# Single-residue changes in a minibinder against a bacterial toxin

The starting design was a 64-residue minibinder modelled against the toxin component of a bacterial toxin-antitoxin system, with its first helix lying across the target's strands and neighbouring loops.

Starting design: SEELREYAELLYEIYYDKALKHNIILKKWFEKDGIYYFAFSSEKGDQILPVTEFSEKYGEKLLN

Target: MEKGTPHCKLPVVKDLVRVGQVRATASAYSGARELGINDLAGMCAVVLALTPADFYKSMTTHANHRIWQDVYHARTAIGDQVYLKLTVIDDVLIVSFKEL

Along that helix, binder Glu2 formed a salt bridge with target Lys98, and binder Glu6 paired with target Lys85 and hydrogen-bonded to Ser96. Binder Tyr7 rested against target Thr61 and Ala63, while binder Glu9 hydrogen-bonded to target Thr25 and Ser27. Further on, binder Glu13 met target Arg23 and Leu93, and binder Ile14 lay against target Ile67 and Ile89. From the binder's second helix, Glu60 formed a salt bridge with target Arg66.

Each round made one change to the running best and was compared with it. All structures and outcomes were model predictions, and experiments might show something different.

## Round 1: glutamate 9 to isoleucine

Changing binder glutamate 9 to isoleucine was predicted to be very harmful. Glu9 had hydrogen-bonded to target Thr25 and Ser27, including the Ser27 backbone, and an isoleucine side chain cannot make such bonds. Their loss was a plausible cause, but the variant could not be placed reliably on the target, so its contacts were unknown.

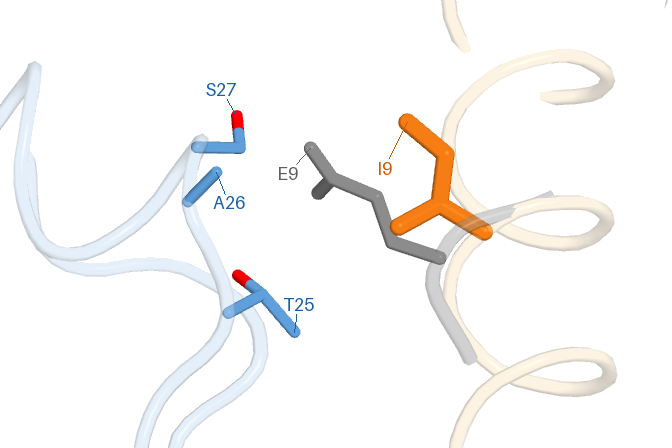
Binder glutamate 9 to isoleucine, with the old side chain in gray, the new one in orange, and target Thr25, Ala26 and Ser27 in blue. These views use one predicted model apiece and draw its polar contacts as dashes; some don't hold up in repeat predictions, and the text doesn't count them.

## Round 2: serine 55 to threonine

With binder serine 55 changed to threonine, the design ranked about the same, and the change was not kept. Ser55, in the second helix, only grazed target Asn64, and threonine brushed Asn64 and His65 just as lightly. The added methyl group apparently found little to engage at this edge of the interface.

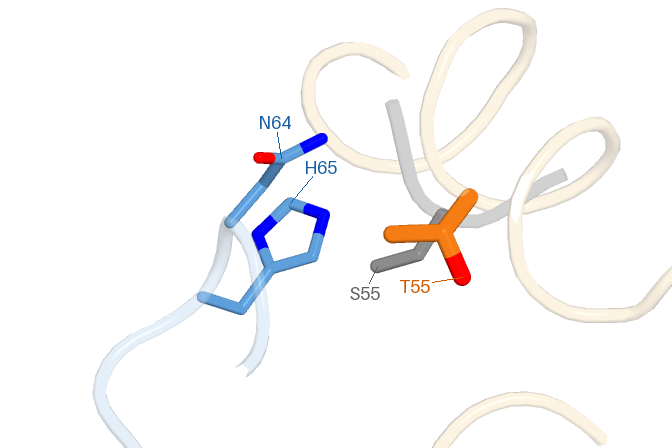
Binder serine 55 to threonine, beside target Asn64 and His65.

## Round 3: leucine 11 to glutamine

The change of binder leucine 11 to glutamine ranked far lower. Leu11 had made only a glancing contact with target Ile67, and the variant had no dependable binding geometry. So small a contact did not explain the drop. Leucine may have supported the first helix within the binder's fold, a role poorly suited to a polar amide.

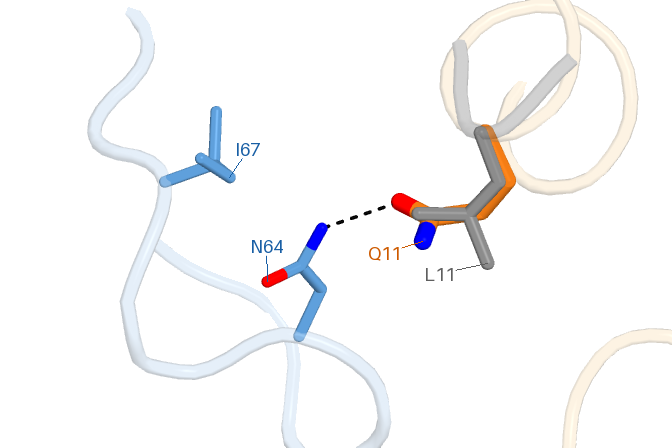
Binder leucine 11 to glutamine, near target Asn64 and Ile67.

## Round 4: arginine 5 to methionine

Binder arginine 5 to methionine was predicted to be harmless, but offered no advantage and was not retained. Both side chains merely skimmed target Ser27, suggesting that the positive charge contributed little. Elsewhere, binder Glu9 gained a hydrogen bond to the target Ala26 backbone and binder Leu10 met target Gln69, without evident benefit.

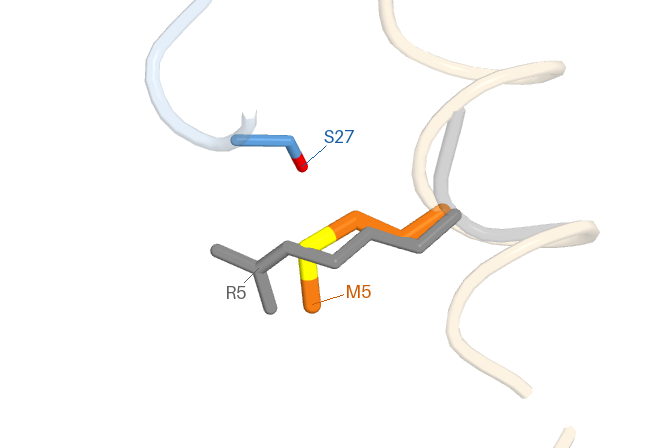
Binder arginine 5 to methionine, next to target Ser27.

## Round 5: leucine 4 to glutamate

Changing binder leucine 4 to glutamate left the ranking essentially unchanged, and leucine stayed. Although the position lay in the first helix, neither residue held a persistent contact with the target, which probably allowed a charge to replace a hydrocarbon. Binder Leu10 again came against target Gln69.

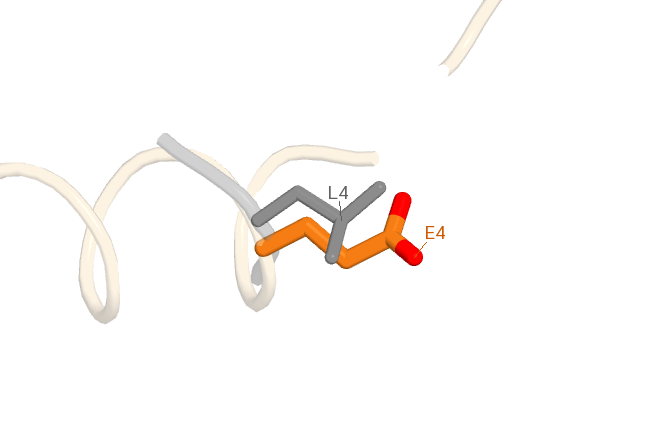
Binder leucine 4 to glutamate, with no target residue close enough to be drawn.

## Round 6: aspartate 46 to glutamate

Binder aspartate 46 to glutamate ranked about level with the running best and was not adopted. This position in the binder's third strand had no lasting target contact before or after, and the change preserved the charge while adding a methylene group. The contact between binder Leu10 and target Gln69 reappeared, again to no clear effect.

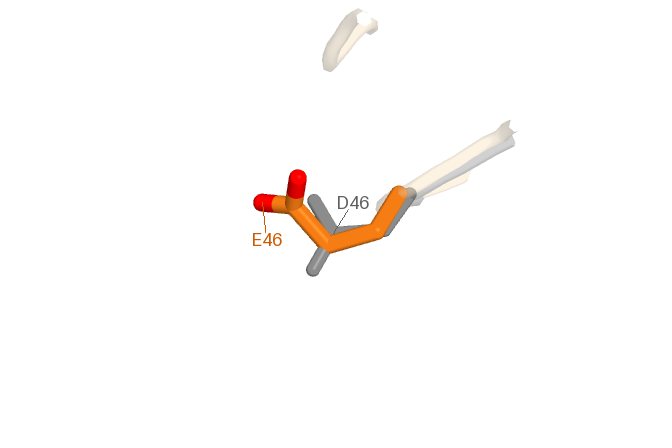
Binder aspartate 46 to glutamate, with no target residue near enough to show.

## Round 7: glutamate 9 to serine

The design ranked lower when binder glutamate 9 was changed to serine. Serine still touched target Thr25, but the hydrogen bonds to Thr25 and Ser27 were gone. Binder Glu13 also stopped nestling against target Arg23, while binder Glu6 and Leu10 gained contact with target Val95. Though polar, serine was probably too short to reach glutamate's partners.

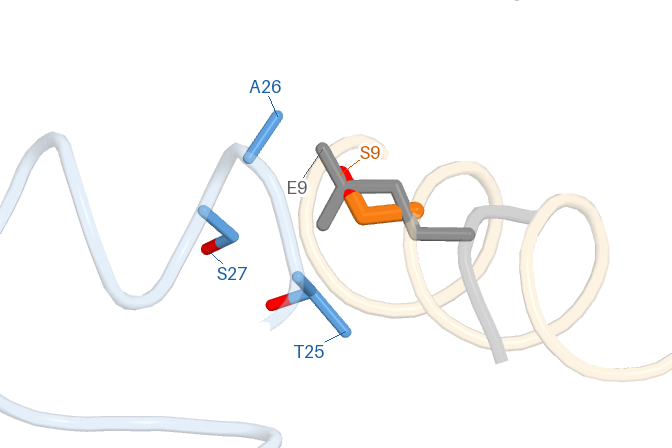
Binder glutamate 9 to serine, with target Thr25, Ala26 and Ser27.

## Round 8: glutamate 60 to lysine

A charge reversal, binder glutamate 60 to lysine, was predicted to be harmless, with no real gain. The salt bridge to target Arg66 disappeared and lysine found no stable partner, while binder Leu10 picked up target Gln69. That bridge therefore seemed dispensable, as ion pairs exposed to water often are. The starting design remained the running best.

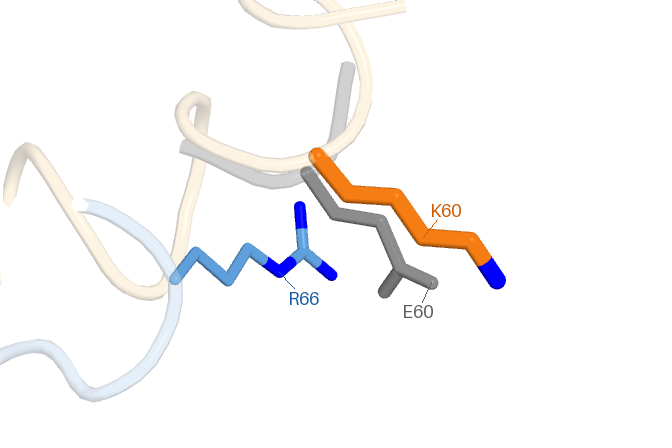
Binder glutamate 60 to lysine, near target Arg66.

## Round 9: glutamate 13 to tyrosine

Changing binder glutamate 13 to tyrosine ranked higher and gave a new running best. Glutamate had lain against target Arg23 and Leu93 and formed a salt bridge with the arginine. Tyrosine instead settled against target Thr25 and Leu93 and hydrogen-bonded to the Ala26 backbone, while its own backbone bonded to Arg23. The ring probably covered this partly nonpolar patch better than a carboxylate could.

Elsewhere, binder Glu9 gained a hydrogen bond to the target Ala26 backbone, and binder Lys18 formed a salt bridge with target Asp90. These may also have contributed.

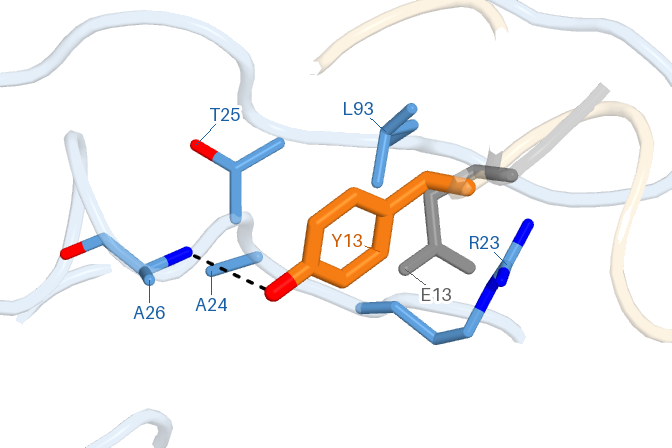
Binder glutamate 13 to tyrosine, among target Arg23, Ala24, Thr25, Ala26 and Leu93.

## Round 10: tyrosine 13 to serine

Binder tyrosine 13 to serine was predicted to be strongly harmful. Serine kept the main-chain hydrogen bond to target Arg23 and the contact with Leu93, but reached neither Thr25 nor Ala26. Binder Glu9 also lost its bond to target Ala26, and a regained salt bridge from binder Glu2 to target Lys98 did not compensate. The small side chain likely left the patch underfilled.

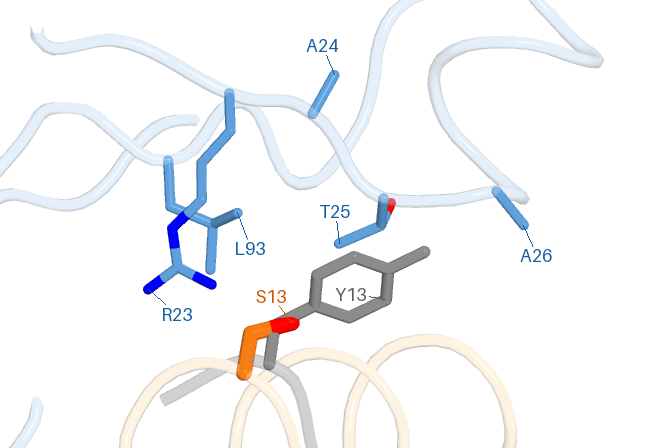
Binder tyrosine 13 to serine, with target Arg23, Thr25, Ala26 and Leu93.

## Round 11: lysine 18 to arginine

The change of binder lysine 18 to arginine was predicted to be helpful and was carried forward with Tyr13. Both residues formed a salt bridge from the first helix to Asp90 in a target loop. Arginine's flat guanidinium group may have met the carboxylate with better hydrogen-bond geometry. Binder Leu63 also gained a hydrophobic contact with target Ile67, so part of the benefit could have been indirect.

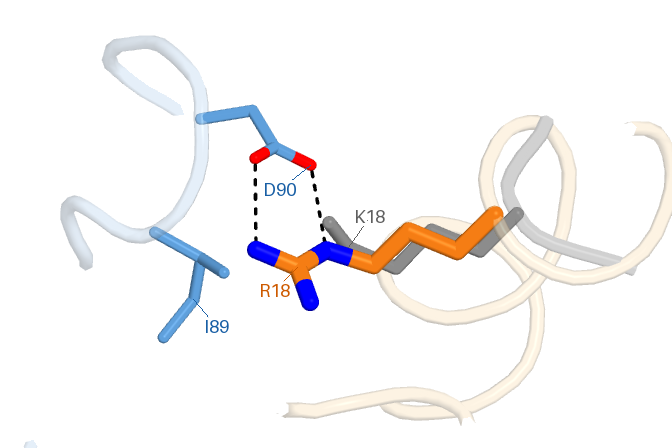
Binder lysine 18 to arginine, beside target Ile89 and Asp90.

## Round 12: tyrosine 13 to tryptophan

With binder tyrosine 13 changed to tryptophan, the design ranked far lower. Tyrosine had fitted against target Thr25 and Leu93 and bonded to the Ala26 backbone, whereas the variant yielded no trustworthy arrangement of the complex. The larger indole may have been too wide for the site, although this could not be checked against contacts.

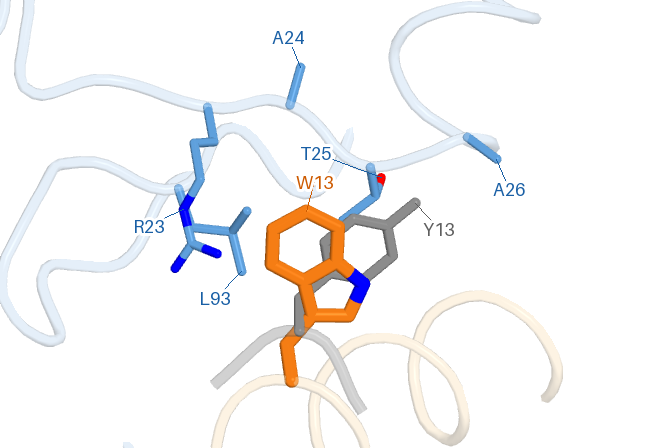
Binder tyrosine 13 to tryptophan, near target Arg23, Thr25, Ala26 and Leu93.

## Round 13: glutamate 9 to leucine

Binder glutamate 9 to leucine ranked much lower than the running best. Leucine still lay against target Thr25 and Ser27 but lacked the hydrogen bonds to the Ser27 side chain and backbone. New contacts from binder Glu6 to target Ser96, and from binder Leu10 to target Ile67 and Val95, did not offset this. Together with isoleucine and serine, leucine suggested that the site needed both reach and a hydrogen-bond acceptor.

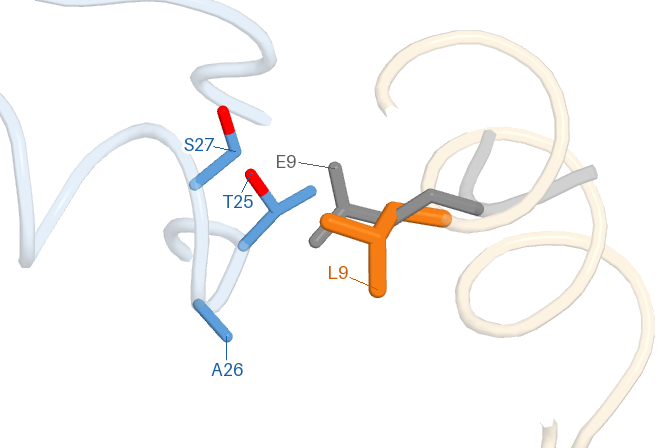
Binder glutamate 9 to leucine, beside target Thr25, Ala26 and Ser27.

## Round 14: tyrosine 13 to methionine

Changing binder tyrosine 13 to methionine made little difference to the ranking, so tyrosine was retained. Methionine lacked tyrosine's hydrogen bonds but stretched along target Arg23, Ala24, Thr25 and Leu93. Binder Glu2, Glu6 and Leu10 gained contacts with target Lys98, Ser96 and Leu93, respectively, while binder Arg5 lost a hydrogen bond to target Ser27. Across the residues tried at position 13, a largely nonpolar side chain of suitable size appeared to matter more than aromaticity or any particular hydrogen bond.

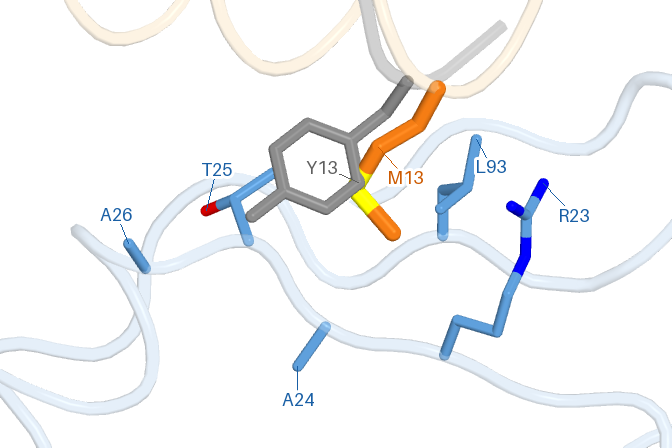
Binder tyrosine 13 to methionine, among target Arg23, Ala24, Thr25, Ala26 and Leu93.

## Round 15: leucine 10 to lysine

Binder leucine 10 to lysine was predicted to be highly harmful. Leu10 had rested against target Gln69, with the hydrophobic Ile67, Leu93 and Val95 of the target nearby. The variant's placement was too uncertain to interpret, but burying a charge in such surroundings would probably be costly.

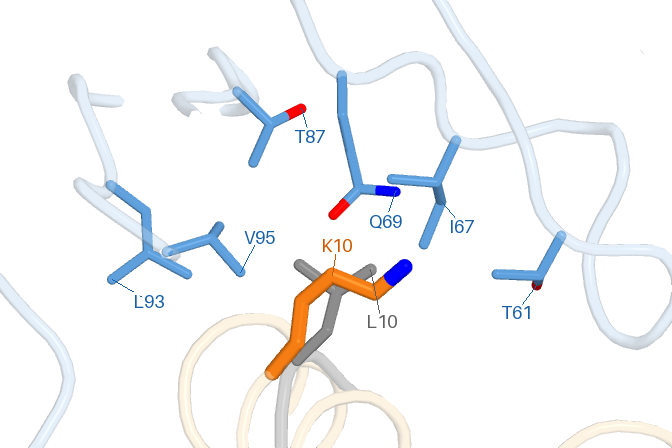
Binder leucine 10 to lysine, with target Thr61, Ile67, Gln69, Thr87, Leu93 and Val95.

## Round 16: isoleucine 14 to tyrosine

The design ranked far lower after binder isoleucine 14 was changed to tyrosine. Both residues contacted target Ile67 and Ile89, but binder Tyr13 lost its hydrogen bonds with target Arg23 and Ala26, and binder Arg18 lost its salt bridge to target Asp90. At the other end of the helix, binder Glu2 and Glu6 gained bonds to target Lys98 and Ser96, respectively. This pattern suggested that the bulkier ring tilted the helix away from the target around positions 13 to 18.

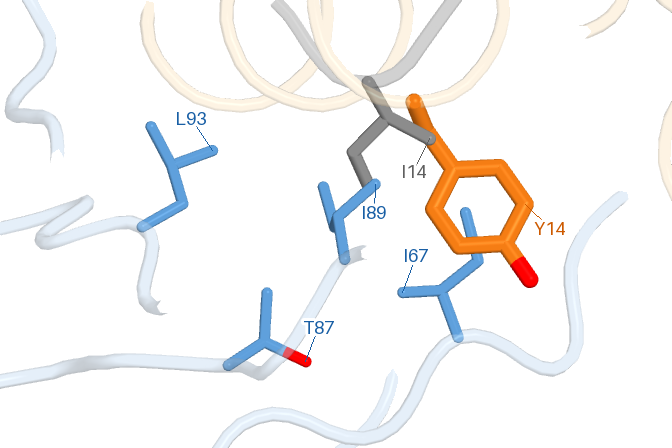
Binder isoleucine 14 to tyrosine, near target Ile67, Thr87, Ile89 and Leu93.

## Round 17: tyrosine 7 to glutamate

Binder tyrosine 7 to glutamate ranked far higher and became part of the running best. Before the change, tyrosine had simply leaned on target Thr61. Glutamate kept that contact and also engaged target His62, hydrogen-bonding to both its side chain and its backbone. The carboxylate probably suited polar groups on this loop that the ring had left unused.

Nearby, binder Leu4 came against target His62, binder Glu2 paired with target Lys98, and binder Glu6 bonded to target Ser96. The backbone of binder Tyr13 lost its bond to target Arg23.

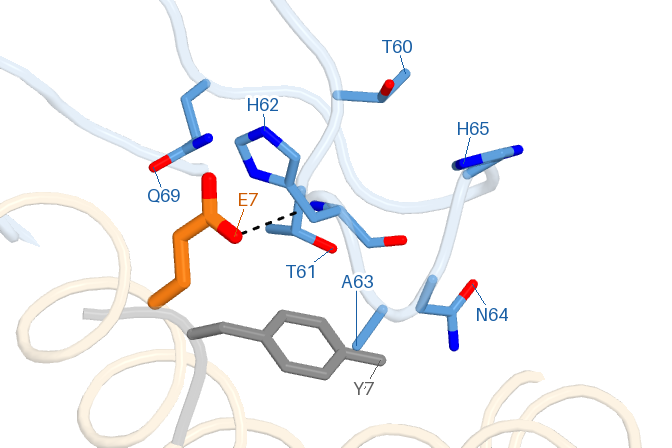
Binder tyrosine 7 to glutamate, beside target residues including Thr61, His62, Ala63 and Asn64.

## The final design

The overall best design carried tyrosine 7 to glutamate, glutamate 13 to tyrosine and lysine 18 to arginine. It ranked far higher than the starting design, and its interface was predicted with confidence.

Final sequence: SEELREEAELLYYIYYDRALKHNIILKKWFEKDGIYYFAFSSEKGDQILPVTEFSEKYGEKLLN

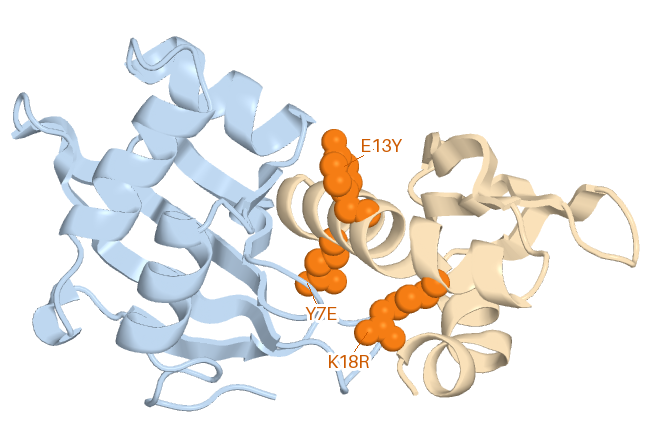
The whole final complex, with the target in pale blue, the binder in pale orange, and side chains that differ from the start as orange spheres.

## What the predictions favored against this target

The predictions favored a binder helix with a hydrophobic middle flanked by well-placed polar groups. In the middle, binder Leu10, Leu11 and Ile14 faced a target surface that included Ile67, Ile89 and Val95. Binder position 13 did best with tyrosine or methionine against target Thr25 and Leu93.

Around these, the preferred binder residues were Glu7 for target His62, Glu9 for target Thr25 to Ser27, and Arg18 for target Asp90. Binder Glu2 and Glu6 complemented target Lys98 and Lys85, although neither was varied. Binder positions 4, 5, 46, 55 and 60 each tolerated the one change tried, all on the starting design.

The predictions argued against a hydrophobic or short side chain at binder position 9, a positive charge at 10, a polar amide at 11, a very small or very large residue at 13, and a bulky aromatic ring at 14.